# Swapping side chains in a minibinder against a bacterial ACB domain-containing protein

The target was a bacterial ACB domain-containing protein.

Target sequence: MSLQEQFNQAQADSKNLSERPDNMTLLKIYALFKQGSSGDVTGERPGMTDFVARAKYDAWAGLKGTSQEEAQQQYVDLIEELKG

Starting binder sequence: SPLDEQDEDEIMALLEELVPIMAKSPNPDARELAAAIRGASRARPIARSEYIYILIKLALKGEGHERLVAKFKRVFRRRVRHKREDARRRAANQ

The two are predicted to dock like this:
């Protein structure tokens, strides 16, 4: 399978994990997905009044400069690890 | 559950220690977070947001409060474990 196909499959698999990952892991999943699908962070940084939105934005921003291909590979590896 | 209440109480006690530290931090994100936590005192769900640990960890990175932040992390990890144990117990009782 191509990396793009593996990335698409991993996204589908992420919805069928046997246990819900903790929020730190869910945030890493989100950030890698955004970097792999969209590249570097865009949009306005949320204020601290929305802790979830702020944490998601900052996690994605922390991957700035990671190529989409590297982010896709890291996402696939993480989902495979969570599948067991 | 009694374990959830203990975890929440411990989280709130640790926030009472962390908020003054963040309010005096040279990092404006830490000061903003302290203000947001103080402003959300009526929103009791703040103790239930595991994302607040992540924001605090980032906001105080390199400021020498690693032990207190690690203690905060341990309480959140314990809460996750308690919730998983409760879910397994409920499943076993069906």
């Amino acid at each position: 399978m191509s990396l793009q196909e593996q990335f698409n499959q991993a996204q589908a698999d992420s919805k069928n994990l046997s246990e819900r990952p903790d929020n730190m892991t869910l945030l890493k999943i989100y950030a890698l997905f955004k970097q792999g699908s969209s590249g570097d962070v865009t949009g306005e940084r949320p204020g601290m009044t929305d802790f979830v939105a702020r944490a998601k934005y900052d996690a994605w921003a922390g991957l700035k400069g990671t190529s989409q291909e590297e982010a896709q590979q890291q996402y696939v590896d993480l989902i495979e690890e969570l599948k067991g | 559950s009694p374990l959830d209440e203990q975890d929440e109480d411990e989280i709130m006690a640790l926030l009472e220690e962390l908020v003054p530290i963040m309010a005096k931090s040279p990092n404006p994100d830490a000061r903003e977070l302290a203000a947001a936590i103080r402003g959300a005192s009526r929103a009791r769900p703040i103790a239930r947001s595991e994302y607040i640990y992540i924001l605090i960890k980032l906001a105080l990175k390199g400021e020498g409060h690693e032990r207190l932040v690690a203690k905060f992390k341990r309480v959140f990890r314990r809460r996750v474990r308690h919730k998983r144990e409760d879910a397994r117990r409920r499943a076993a009782n069906q």

All structures and changes in binding described here were predicted, not measured.

## Tyr51 to arginine, Arg88 to lysine

With arginine in place of Tyr51 and lysine in place of Arg88, the binder was predicted to engage the target far less strongly than the starting design did. Tyr51 had rested against the target's Asn23, Leu27, Val52 and Ala55, whereas Arg88 had no lasting contact. No reliable complex emerged, plausibly because a charge suited that largely nonpolar patch poorly.

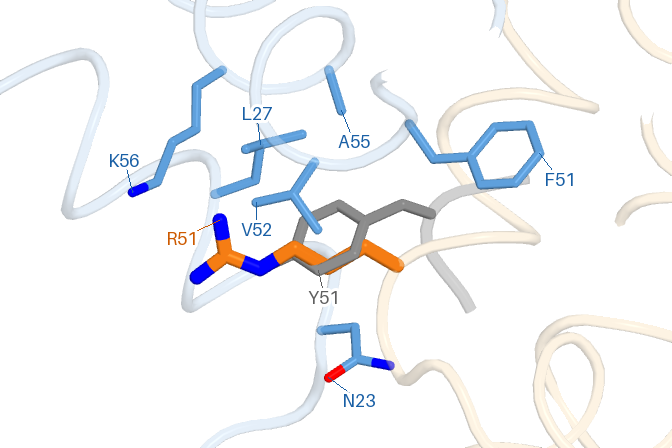
Arginine (orange) in place of the binder's Tyr51 (gray), with target residues in blue, including Asn23, Leu27, Val52 and Ala55. The close-ups each come from a single predicted structure, whose polar contacts are dashed; only those that persist from model to model count as bonds in the text.

## Ile46 to valine, Tyr51 to alanine

A candidate with valine in place of Ile46 and alanine in place of Tyr51 was judged far worse in predicted binding than the running best, still the starting design. Ile46 had touched the target's Phe51. Both swaps removed nonpolar bulk, a likely cost, but the binder could not be placed with confidence.

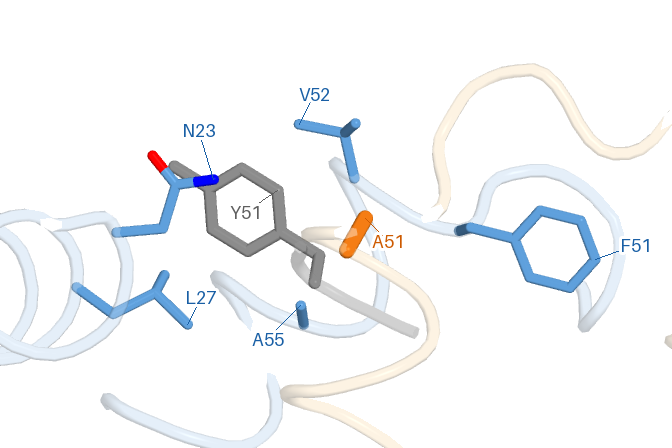
Alanine in place of Tyr51, with the target's Asn23, Leu27, Val52 and Ala55.

## Leu55 to valine

Valine in place of Leu55 hurt predicted binding badly. Leucine had reached the target's Phe51, Arg54 and Ala55, and without it no dependable arrangement was found. Valine is shorter and less comfortable in a helix, and either property may have mattered.

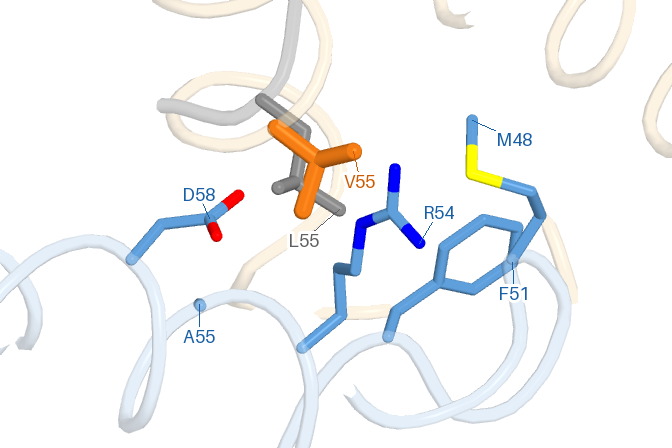
Valine in place of Leu55, with the target's Phe51, Arg54 and Ala55.

## Glu50 to lysine

With lysine in place of Glu50, the binder was predicted to engage about as strongly as the running best did. Glutamate had hydrogen-bonded to the target's Asn23. Lysine lost that bond and approached the target's positive Arg20, but lay against Asn23 and Val52, which perhaps compensated. The swap was not kept.

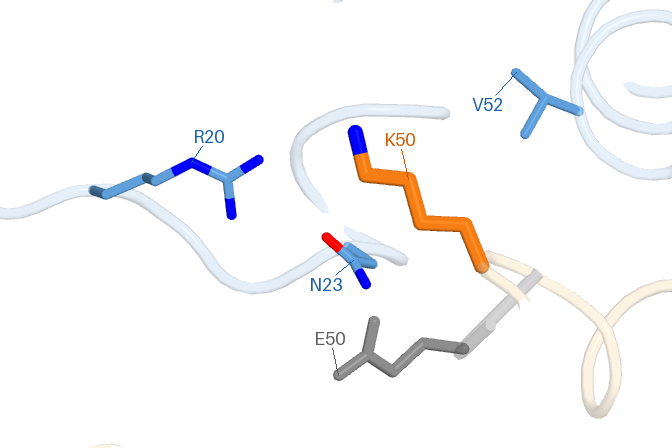
Lysine in place of Glu50, with the target's Arg20, Asn23 and Val52.

## Asp29 to proline

The candidate with proline in place of Asp29 was judged far worse in computed binding. Aspartate, in the binder's second helix, had formed salt bridges with the target's Arg45 and Arg54. Uncharged proline cannot do so, which may explain why no convincing complex formed.

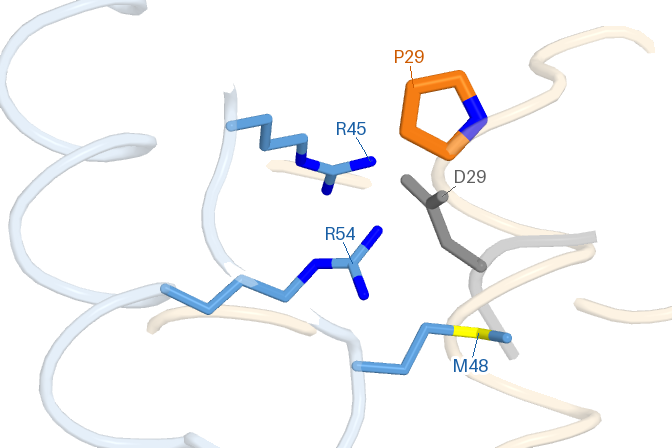
Proline in place of Asp29, with the target's Arg45, Met48 and Arg54.

## Ile37 to leucine

Leucine in place of Ile37 neither helped nor hurt predicted binding. Isoleucine had only grazed the target's Phe51, while leucine settled against it. The closer contact brought no evident benefit, and isoleucine stayed.

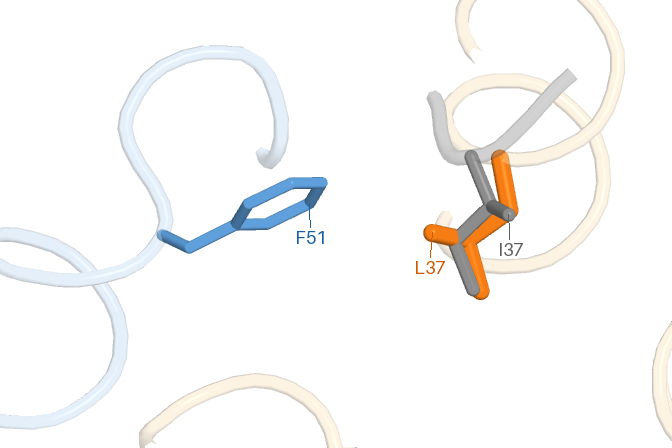
Leucine in place of Ile37, with the target's Phe51.

## Asp4 to threonine

With threonine in place of Asp4, the binder was expected to engage about as strongly as the running best did. Neither side chain, in the first helix, made lasting contact with the target. The starting design remained the running best.

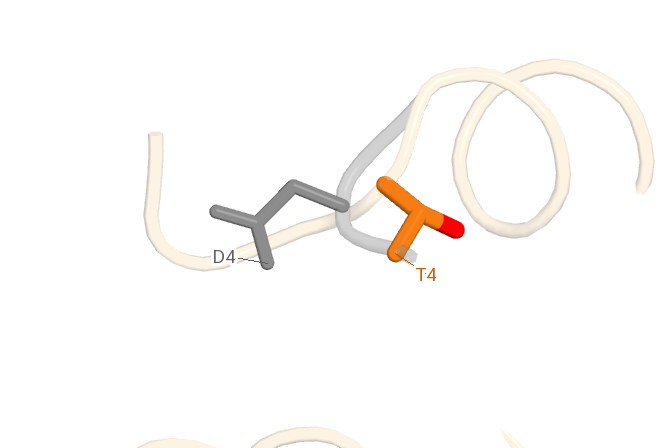
Threonine in place of Asp4, with no target residue near enough to show.

## Pro45 to leucine, Arg77 to methionine

The candidate with leucine in place of Pro45 and methionine in place of Arg77 was judged far better in predicted binding. In the third helix, leucine reached the target's Phe51, where proline had lacked a stable partner. In the fourth, arginine had merely brushed the target's Asp22 and Met24, whereas methionine nestled against Met24.

The binder's Ile37 and Ala40 also closed on the target's Phe51, and Ala36 on its Thr49, although binder Tyr51 left target Leu27. Fuller cover of nonpolar side chains probably helped, but neither swap was tested alone. Both were carried forward in the new running best.

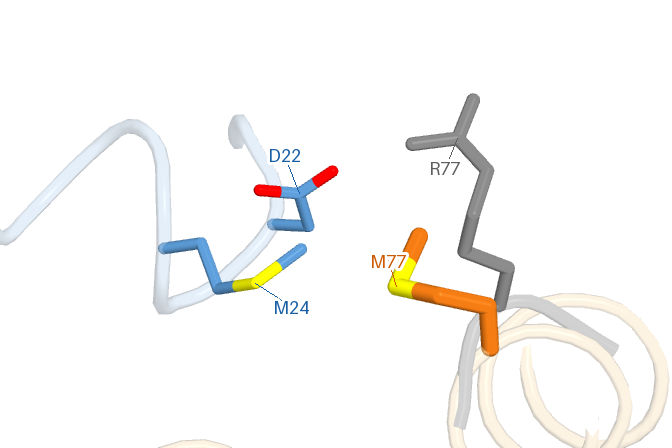
Methionine in place of Arg77, with the target's Asp22 and Met24.

## Ile37 to leucine, Leu55 to lysine

Leucine in place of Ile37 with lysine in place of Leu55 hurt predicted binding severely. Both original residues had touched the target's Phe51, with Leu55 also meeting its Met48, Arg54 and Ala55. No trustworthy complex resulted. Since Leu37 had earlier been neutral, suspicion fell on lysine, which would bring positive charge among nonpolar groups and beside an arginine.

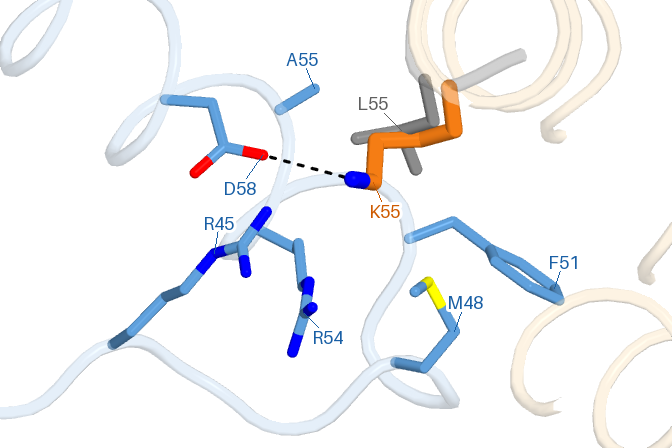
Lysine in place of Leu55, with the target's Met48, Phe51, Arg54 and Ala55.

## Arg48 to alanine, Glu50 to leucine

With alanine in place of Arg48 and leucine in place of Glu50, the binder was predicted to engage less strongly than the running best did. Alanine kept arginine's contact with the target's Phe51 but not Val52. Leucine touched the target's Asn23 and Met24, giving up glutamate's hydrogen bonds to the Asn23 side chain and backbone. The binder's Arg84 also lost its bond to the backbone of target Arg20. Any of these losses could have contributed.

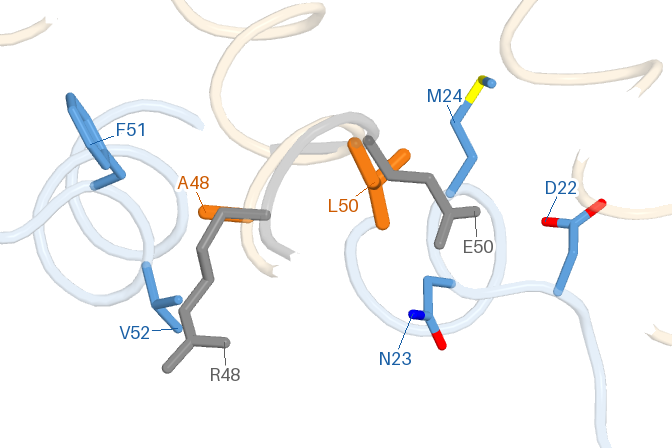
Leucine in place of Glu50 and alanine in place of Arg48, with the target's Asn23, Met24, Phe51 and Val52.

## Arg48 to asparagine, Tyr51 to alanine

The candidate with asparagine in place of Arg48 and alanine in place of Tyr51 was judged far worse in modelled binding. Asparagine still met the target's Phe51 but no longer Val52, and alanine lost tyrosine's reach to the target's Asn23 and Ala55. The missing ring was again a plausible cause, though not an isolated one.

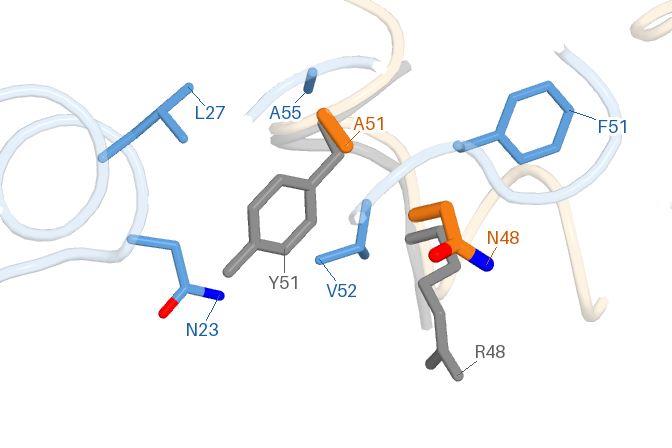
Alanine in place of Tyr51 and asparagine in place of Arg48, with the target's Asn23, Phe51, Val52 and Ala55.

## Glu50 to glutamine, Ile52 to serine

Glutamine in place of Glu50 with serine in place of Ile52 hurt predicted binding greatly. Glutamine still made hydrogen bonds, to the target's backbone at Asn23 and Met24. Small, polar serine lost isoleucine's contact with the target's Phe51, and the binder's Ala40 left that ring too. Uncovering it seemed the likelier cost.

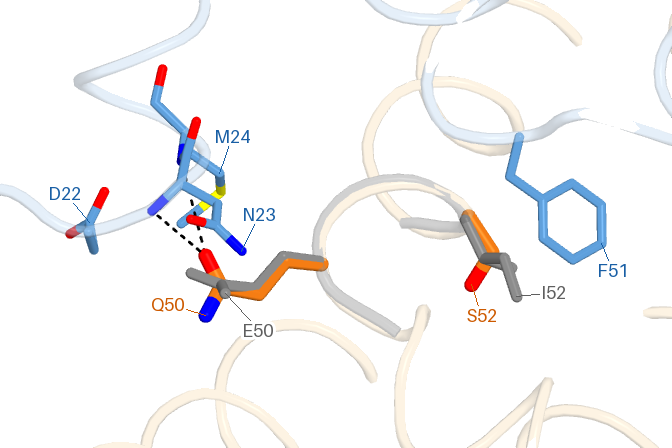
Glutamine in place of Glu50 and serine in place of Ile52, with the target's Asn23, Met24 and Phe51.

## Ile54 to proline

With proline in place of Ile54, the binder was predicted to engage more strongly than the running best did. Isoleucine had lain against the target's Met24 and Leu27, while proline scarcely reached Leu27. The binder's Tyr51 meanwhile traded contact with target Phe51 for Leu27. Proline often bends helices and may have adjusted the third, but the contacts did not explain the gain. The swap joined the running best.

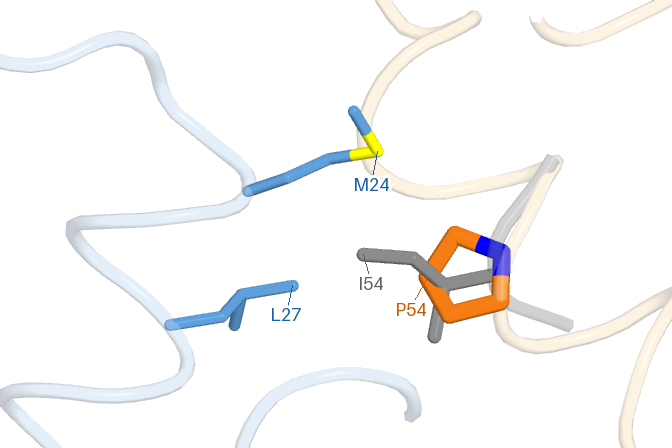
Proline in place of Ile54, with the target's Met24 and Leu27.

## Asp29 to proline, Arg44 to tyrosine

The candidate with proline in place of Asp29 and tyrosine in place of Arg44 was judged worse in predicted binding. The salt bridges to the target's Arg45 and Arg54 disappeared. Tyrosine exchanged arginine's hydrogen bond to the backbone of target Thr49 for contact with Phe51, apparently too little to offset the losses.

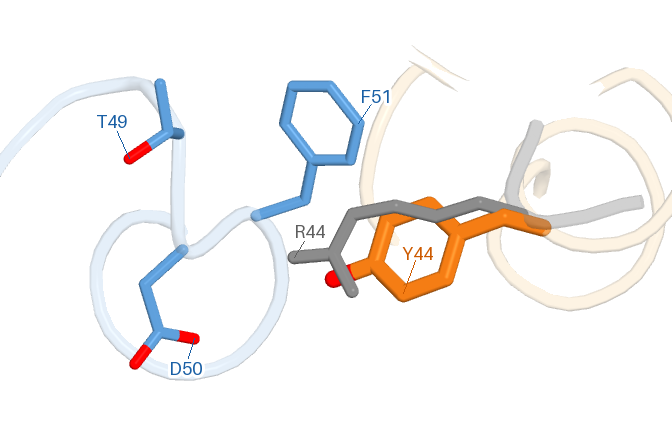
Tyrosine in place of Arg44, with the target's Thr49, Asp50 and Phe51.

## Asp29 to isoleucine, Tyr51 to methionine

Isoleucine in place of Asp29 with methionine in place of Tyr51 hurt computed binding sharply. Isoleucine forfeited the same salt bridges. Methionine retained the target's Leu27 and Val52 but missed Asn23 and Ala55, suggesting that a flexible chain covered this patch less well than a ring. Either swap could have driven the decline.

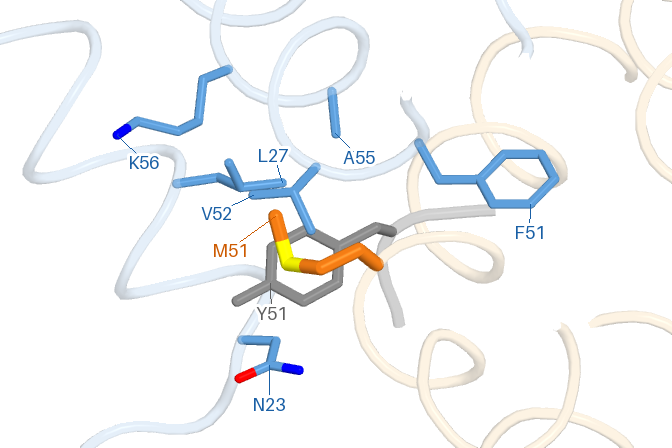
Methionine in place of Tyr51, with the target's Asn23, Leu27, Val52 and Ala55.

## Ala36 to phenylalanine

With phenylalanine in place of Ala36, the binder was predicted to engage less strongly than the running best did. Both residues met the target's Met48, Thr49 and Phe51, but the binder's Ile37, Ala40 and Leu45 now lost touch with that Phe51. The added bulk probably propped the surfaces apart.

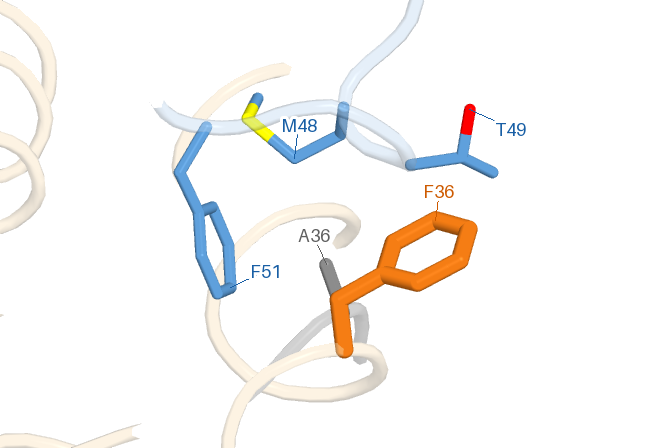
Phenylalanine in place of Ala36, with the target's Met48, Thr49 and Phe51.

## Tyr51 to phenylalanine, Ile52 to valine

The candidate with phenylalanine in place of Tyr51 and valine in place of Ile52 was judged about equivalent in predicted binding. The new ring kept tyrosine's partners and added the target's Phe51, which valine touched just as isoleucine had. The tyrosine hydroxyl therefore seemed dispensable. Neither swap was kept.

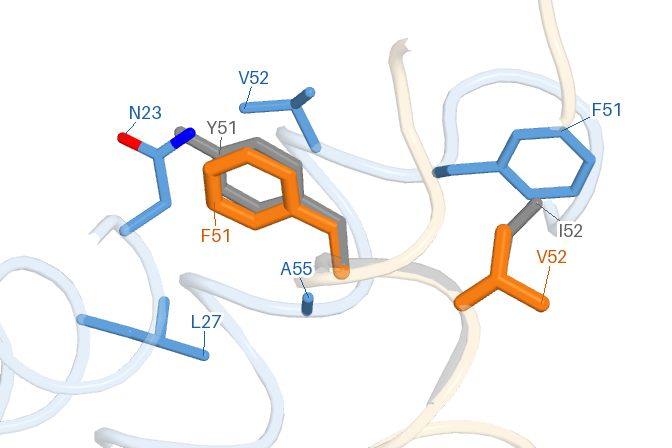
Phenylalanine in place of Tyr51 and valine in place of Ile52, with the target's Asn23, Leu27, Phe51, Val52 and Ala55.

## The final design and what the predictions favored

The best design carried leucine in place of Pro45, proline in place of Ile54 and methionine in place of Arg77, and its predicted binding was far better than the starting design's.

Final binder sequence: SPLDEQDEDEIMALLEELVPIMAKSPNPDARELAAAIRGASRARLIARSEYIYPLIKLALKGEGHERLVAKFKRVFMRRVRHKREDARRRAANQ

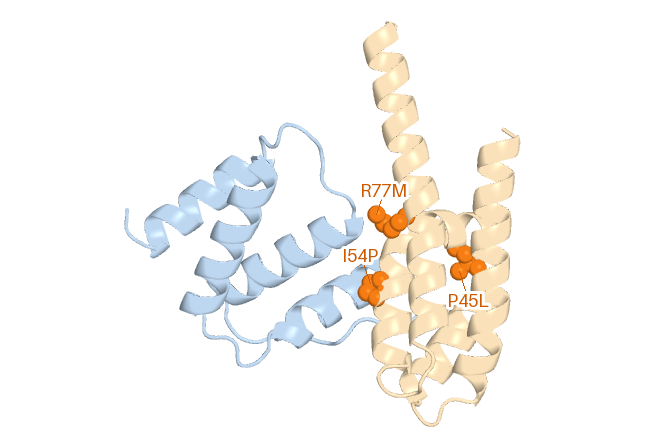
The final complex, with the target pale blue, the binder pale orange and the changed side chains as orange spheres.

The predictions favored a close nonpolar surround for the target's Phe51, including leucine at binder position 55, isoleucine or valine at 52, and a small alanine at 36. They also favored Leu45 beside that ring and Met77 against the target's Met24, as a pair. An aromatic ring at binder position 51 appeared to suit the target's Asn23, Leu27, Val52 and Ala55, while acidic Asp29 complemented its Arg45 and Arg54. Proline was preferred to isoleucine at binder position 54, for unclear reasons.

Single swaps argued against shortening the binder's Leu55 to valine, enlarging Ala36 to phenylalanine or replacing Asp29 with proline. Paired swaps suggested also avoiding a positive charge at 55, a small polar residue at 52 and the loss of the ring at 51.